Client: The target is the bacterial tRNA threonylcarbamoyladenosine biosynthesis protein TsaE: MKRESSYIEIITSSAQQTKELACLIGGKLKKGDILALSGELGSGKTCFVSGLARGLGIGEEYKITSPTFTLINEYPGRCNLYHFDVYRLSGCAEFEELGYEEYFWGDGIVAIEWAEKIAPILPPSIFSIQFDYIDENRRKIRINGLAGRVKELARDLGTEVG

The starting minibinder is: NEAYIAMLQRFIRKRIELRALHIRKYRALRAAPDGDPEQIMMHANLIQHHIHRAPIHRRQLAAAQ

A model of the two together, with the target as the first chain:
């Protein structure tokens, strides 16, 4: 029997609101969670990851930036945050050469920017987060995942599931 | 937990293999007259990343035994 999926959609009006949303979500993440982030450049993906880091208790001395050339950045918090940016990879074959499996099956949280480029590798039970540009200040953030997990987030955020 | 220990040993072996791979790619790009600077930087960072990870897996393995 296939487990059900659900989603929530939230419109944010500033980078700060995006970080605050992500901070609340980060507080509810569990070891082994993977967040696949998709959206255009400047749509708020890295801002969202910085908010996740705060929700995981990662100290402010850690500057959260997109790992353009490092490909993987690690940050210590309640559990480790592994921040991937796969924009510069040609696809799944180069991603395999990172040794990604230890992070996916490891003891922390994985956040992947540009995750659509490695879609075949992604496990089925993950959070998929789509960032859409509405206008200069507003972003639409859709969070898909297992229905039980998404309903829990929706309750904590005071919003309705789809 | 035999399955967890086996998994950690597999990660340690993979880390060694990947470090060697990226060292080879780094050296080849550095030797080439037209080596891509972005690729050189990527492989250098991956070598450093794999070096950083090795002690972590060793500590995890020791703690599991």
């Amino acid at each position: 029997m296939k487990r059900e999926s659900s989603y929530i959609e939230i419109i944010t009006s500033s980078a700060q609101q995006t970080k605050e949303l992500a901070c609340l979500i980060g507080g509810k993440l569990k070891k082994g969670d993977i967040l696949a982030l998709s959206g255009e450049l400047g749509s708020g993906k890295t801002c969202f990851v910085s908010g996740l880091a705060r929700g995981l208790g990662i100290g402010e001395e850690y500057k959260i930036t997109s790992p353009t050339f490092t490909l993987i950045n690690e940050y210590p918090g309640r559990c480790n945050l592994y921040h991937f940016d796969v924009y510069r990879l040609s696809g799944c074959a180069e991603f395999e050469e990172l040794g990604y499996e230890e992070y996916f099956w490891g003891d922390g949280i994985v956040a992947i920017e540009w995750a659509e480029k490695i879609a075949p590798i992604l496990p089925p039970s993950i959070f998929s987060i789509q960032f859409d540009y509405i206008d200069e200040n507003r972003r639409k953030i859709r969070i898909n995942g297992l229905a039980g997990r998404v309903k829990e987030l929706a309750r904590d955020l005071g919003t309705e599931v789809g | 937990n035999e399955a967890y220990i086996a998994m950690l040993q597999r990660f340690i072996r993979k880390r060694i293999e990947l470090r060697a791979l990226h060292i080879r790619k780094y050296r080849a790009l550095r030797a080439a007259p037209d080596g891509d600077p972005e690729q050189i930087m990527m492989h250098a960072n991956l070598i450093q990343h794999h070096i950083h990870r090795a002690p972590i897996h060793r500590r995890q393995l020791a703690a599991a035994q």

Consultant: All structures and binding changes here come from a model's predictions, not from measurements.

Client: Does the binder attach better after Phe11Val + Leu18Phe?

Consultant: No, it is predicted to attach about as before, so the starting design stays. In the binder's first helix, Val11 largely gives up packing against target Glu102, while Phe18 reaches beyond target Glu97 to Glu96 and Gly99. Loss and gain may cancel.

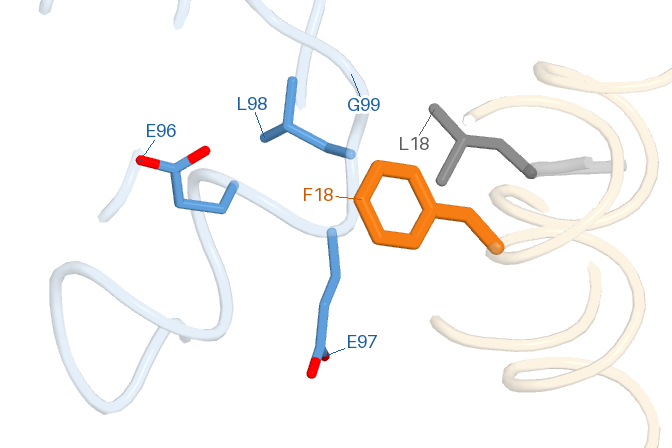
Leu18Phe, with the old side chain gray, the new one orange, and target residues Glu96 to Gly99 blue. The close-ups each come from a single predicted structure, whose polar contacts are dashed; the text follows the consensus of the predictions, so the two can differ.

Client: What's the verdict on Met41Gln + His50Ser?

Consultant: Unfavorable: weaker predicted binding, with no reliable placement. In the binder's second helix, Met41 lies against target Phe69, and His50 grazes target Glu97 and Leu98. Polar glutamine may suit the aromatic ring less, but either replacement could be responsible.

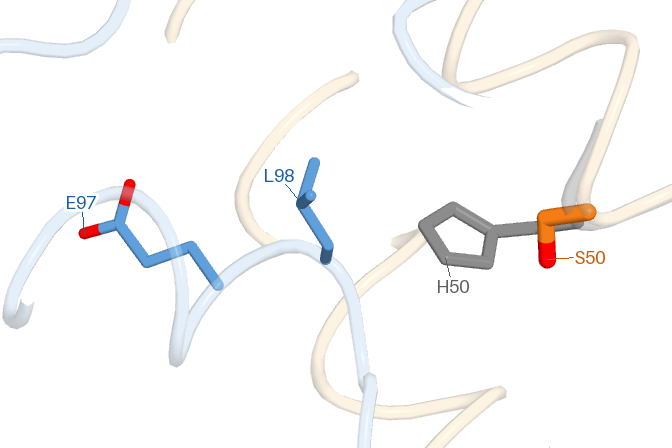
His50Ser, overlaid on the earlier pose, near target Glu97 and Leu98.

Client: Does Phe11Arg + His49Asn outperform the best design so far?

Consultant: It does in the prediction, and both replacements carry forward. Arg11 still packs against target Glu102, where a positive charge plausibly suits the acidic surroundings. Asn49 keeps the hydrogen bond to target Tyr103 but leaves Ile72. Binder Lys14 also gains a salt bridge to target Glu101. Neither replacement earns the credit alone.

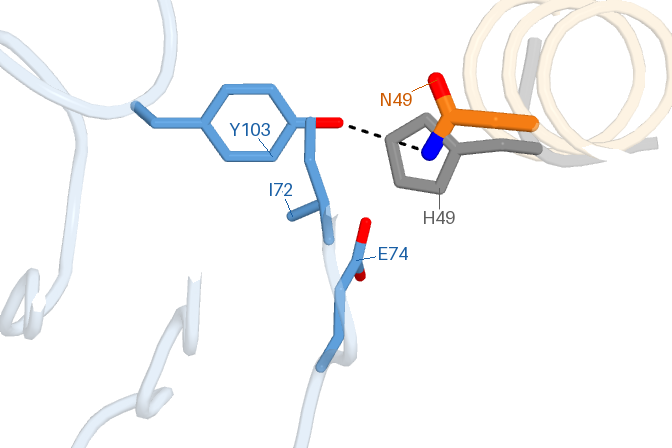
His49Asn beside target Ile72, Glu74 and Tyr103.

Client: Does Arg11Lys + Arg15Lys improve attachment?

Consultant: No, predicted attachment is far poorer, and the pose is uncertain. Both binder arginines contact target Glu102, and Arg15 also hydrogen-bonds to target Tyr103. Lysine preserves charge, so arginine's reach or hydrogen bonding may matter at one or both positions.

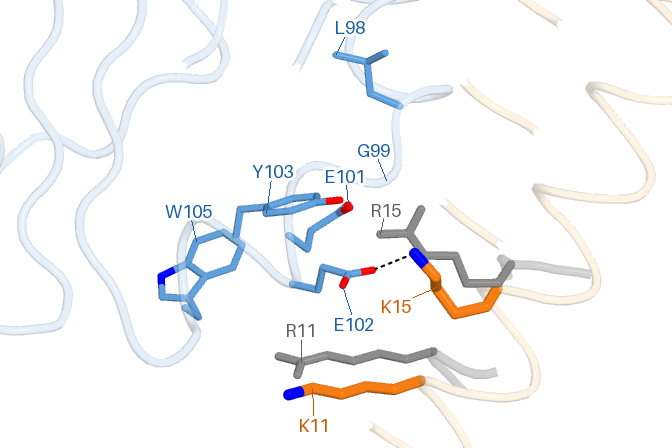
Arg11Lys + Arg15Lys near target Glu101, Glu102, Tyr103 and Trp105.

Client: What's the binding verdict on Arg15Met + Leu21Phe?

Consultant: Unfavorable: far weaker modelled binding, without a dependable pose. Neutral methionine cannot keep binder Arg15's salt bridge to target Glu102, and phenylalanine may crowd the spot where binder Leu21 meets target Glu97.

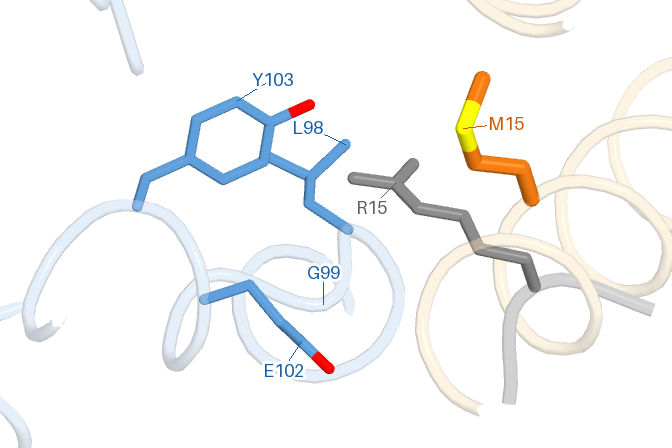
Arg15Met near target Leu98, Gly99, Glu102 and Tyr103.

Client: Is it correct that Arg11His + Leu46Val outperforms the best design so far?

Consultant: Incorrect; it is predicted to underperform. His11 still meets target Glu102, though probably without a full charge. Binder Leu46 spans target Leu71 and Leu98, whereas the shorter valine reaches only Leu98, which may loosen the hydrophobic packing.

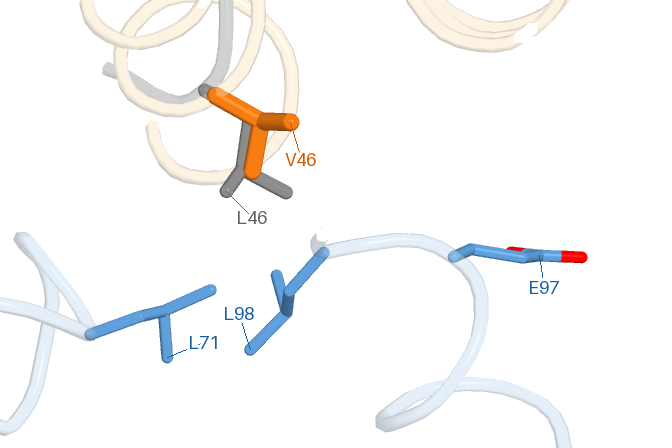
Leu46Val beside target Leu71, Glu97 and Leu98.

Client: Does the binder attach better after Arg15Lys + Pro55Ala?

Consultant: Yes, far better by prediction, and this becomes the best design so far. Lys15 keeps the salt bridge to target Glu102 but drops the bond to Tyr103. Binder position 55 has no steady target contact before or after, yet removing proline may regularize the second helix. Consistent with that, binder His50, His52 and Arg53 gain contacts with target Leu98, Glu74 and Glu102, respectively, although binder Lys14 loses its salt bridge. The step doesn't separate the two replacements.

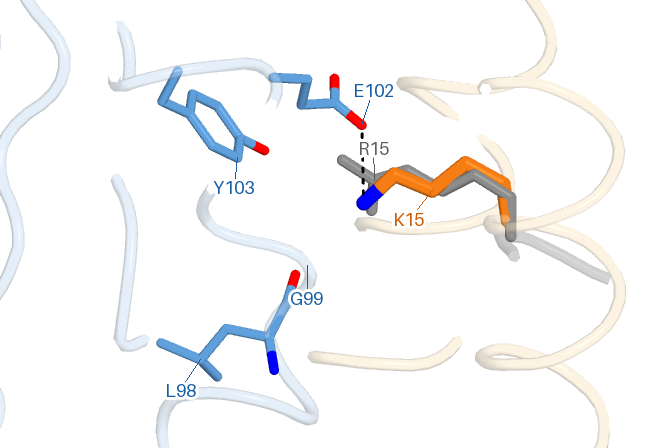
Arg15Lys near target Leu98, Gly99, Glu102 and Tyr103.

Client: What's the verdict on Lys25His + Leu46Phe?

Consultant: Unfavorable: much weaker computed binding. His25 loses lysine's salt bridge to target Glu97, while Phe46 still touches target Leu71 and Leu98. The missing charge pair is a plausible cause, though the ring's bulk may contribute.

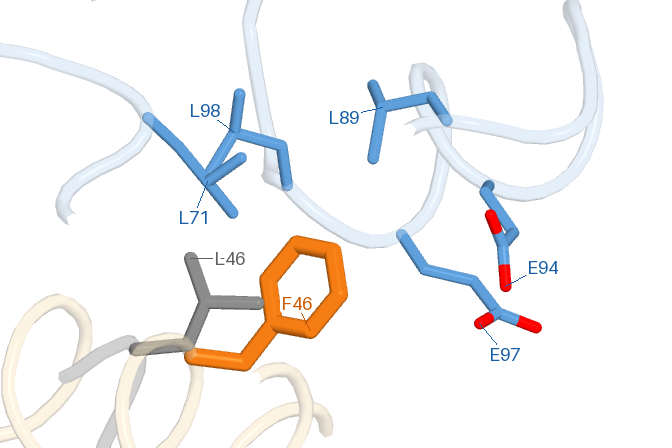
Leu46Phe among target Leu71, Leu89 and Leu98.

Client: Does Lys25Met + Arg53Leu beat the best design so far?

Consultant: No, it is predicted to fall far short, with no trustworthy placement. Binder Lys25 pairs with target Glu97, and binder Arg53 with target Glu74 and Glu102. Hydrophobic side chains cannot supply those salt bridges, which likely explains the drop.

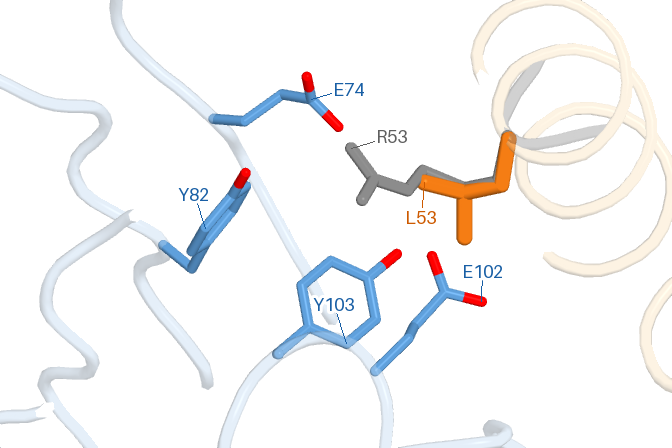
Arg53Leu, overlaid on the earlier pose, near target Glu74, Glu102 and Tyr103.

Client: Is attachment better with Glu38Asp + Arg53Pro?

Consultant: No, it is expected to be far worse, and the pose is unresolved. Proline removes binder Arg53's charge and may distort the helix. The shorter Asp38 may also struggle to keep glutamate's salt bridge to target Arg88 and packing against Phe69.

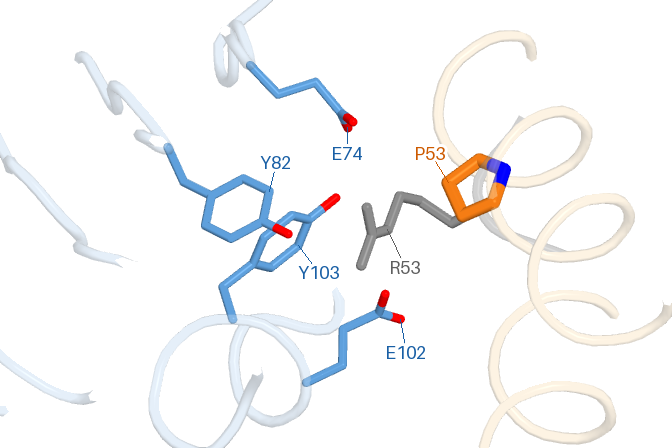
Arg53Pro, overlaid on the earlier pose, near target Glu74, Glu102 and Tyr103.

Client: What's the binding verdict on Arg11Phe + Asn49His?

Consultant: Unfavorable: far weaker predicted binding. Restoring these starting residues recovers His49's packing against target Ile72, but sacrifices the hydrogen bond that binder Arg11 now makes to the backbone of target Trp105. The Arg11 and Asn49 pair is again preferred, perhaps partly for that bond.

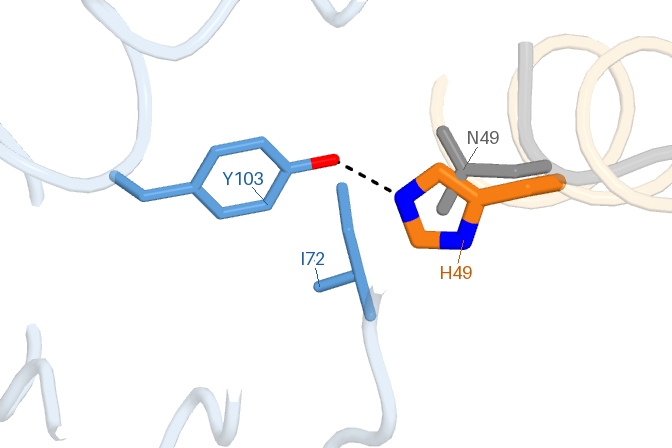
Asn49His beside target Ile72 and Tyr103.

Client: Is it correct that Arg11Met + Leu46Gly outperforms the best design so far?

Consultant: Incorrect; it greatly underperforms in the model, which cannot place it reliably. Methionine lacks arginine's charge and hydrogen-bond donors. Glycine offers no side chain to target Leu71 and Leu98, and may destabilize the binder's helix.

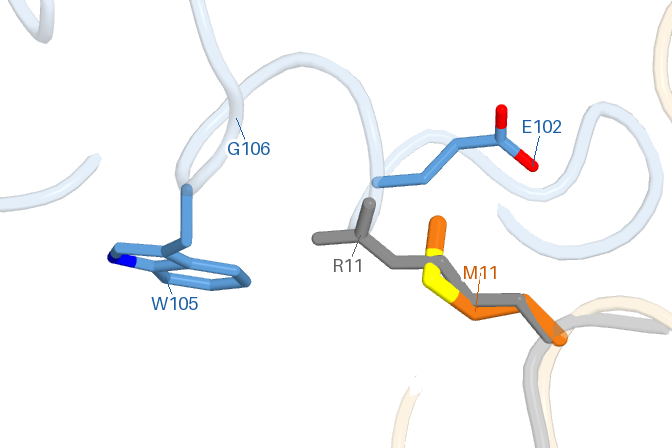
Arg11Met, overlaid on the earlier pose, near target Glu102, Trp105 and Gly106.

Client: Does the binder attach better after Leu18His + Asn45Gln?

Consultant: No, far less well by prediction. His18 keeps contact with target Glu97, but Gln45 loses asparagine's hydrogen bond to the backbone of target Phe69 and only brushes Thr70. Binder Met42 also loses target Phe69 and Arg88. Glutamine may be too long for this spot.

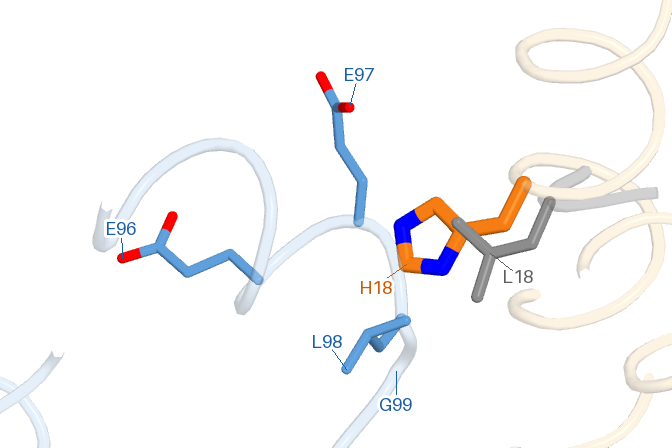
Leu18His beside target residues Glu96 to Gly99.

Client: What's the verdict on Leu18Arg + Ile56Arg?

Consultant: Unfavorable: weaker modelled binding. Arg18 and Arg56 form new salt bridges to target Glu101 and Glu74, respectively, but binder His50, His52 and Arg53 lose the contacts they gained earlier. New charge pairs may come at the expense of the existing fit.

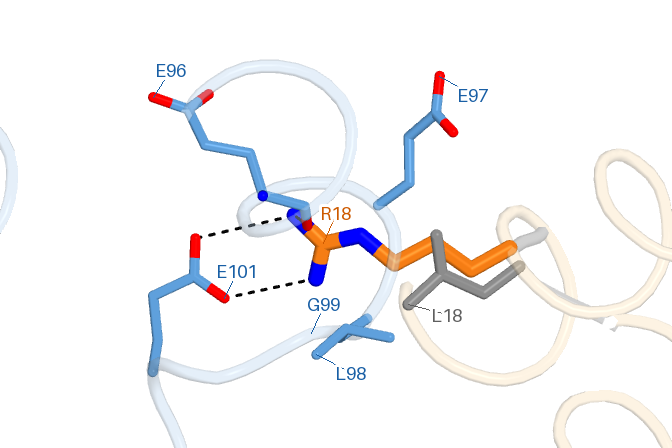
Leu18Arg near target Glu96, Gly99 and Glu101.

Client: Does His52Tyr + Arg53Ile outperform the best design so far?

Consultant: No, its computed performance is far lower, with no convincing pose. Binder His52 and Arg53 both engage target Glu74. Isoleucine cannot form arginine's salt bridges, and the larger tyrosine may not reproduce histidine's hydrogen bond.

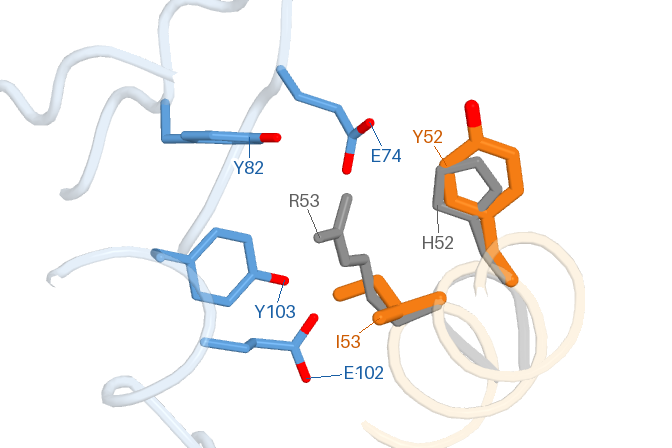
His52Tyr + Arg53Ile, overlaid on the earlier pose, near target Glu74, Tyr82, Glu102 and Tyr103.

Client: Does Arg11Leu + Leu18Ile improve attachment?

Consultant: No, predicted attachment is much weaker. Leu11 loses the bond to target Trp105 and scarcely reaches Glu102, while Ile18 only skims target Glu97. The first helix seems to lose its grip, despite a new bond from binder His50 to target Leu98's backbone.

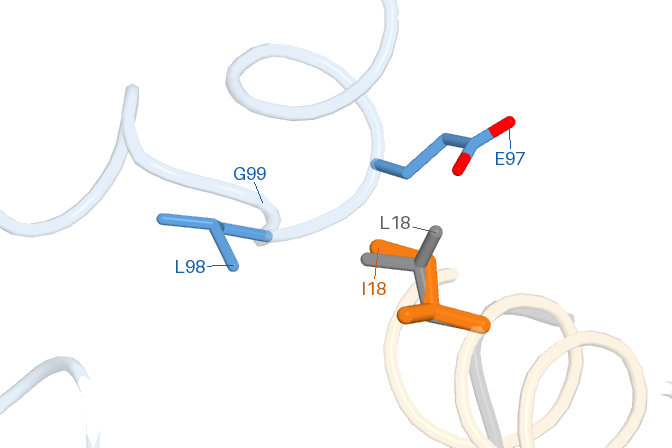
Leu18Ile beside target Glu97, Leu98 and Gly99.

Client: What's the binding verdict on Arg11Ile + Asn45Phe?

Consultant: Unfavorable: weaker expected binding. Ile11 rests against target Glu102, and Phe45 against target Phe69 and Thr70, but both lose their predecessors' hydrogen bonds to the target's backbone. Packing alone apparently doesn't compensate.

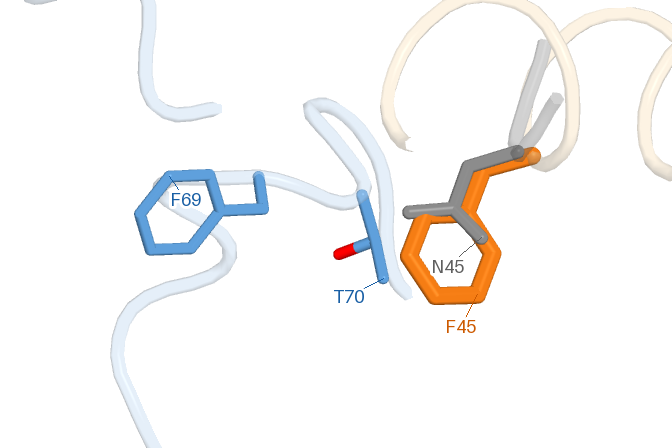
Asn45Phe beside target Phe69 and Thr70.

Client: Which design is best overall?

Consultant: The one carrying Phe11Arg + Arg15Lys + His49Asn + Pro55Ala. It is predicted to bind far better than the start, with a confidently modelled interface: NEAYIAMLQRRIRKKIELRALHIRKYRALRAAPDGDPEQIMMHANLIQNHIHRAAIHRRQLAAAQ

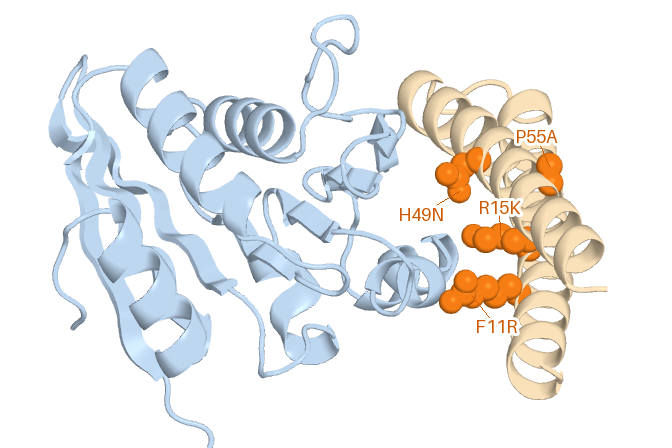
The whole final complex, with the target pale blue, the binder pale orange, and side chains that differ from the start as orange spheres.

Client: What does this target want from a binder?

Consultant: The predictions favor well-placed positive charges facing its glutamates. On the binder's first helix, that means Arg11 against target Glu102 and the Trp105 backbone, Lys15 paired with target Glu102, and Lys25 paired with target Glu97, which binder Leu18, Leu21 and His22 also contact. On the second helix, Arg53 bridges target Glu74 and Glu102.

They also favor hydrophobic binder side chains, Met41, Met42 and Leu46, over target Phe69, Leu71 and Leu98, with acidic binder Glu38 meeting target Arg88. Polar binder residues Asn45, Asn49, His52 and His57 supply hydrogen bonds to the target's Phe69 backbone, Tyr103, Glu74 and Glu102, respectively.

Because the replacements come in pairs, single-position preferences remain inferences. Still, the predictions argue against proline in the second helix, removing the charge at binder positions 11, 25 or 53, shrinking Leu46, enlarging Asn45, or adding arginines simply because glutamates lie nearby.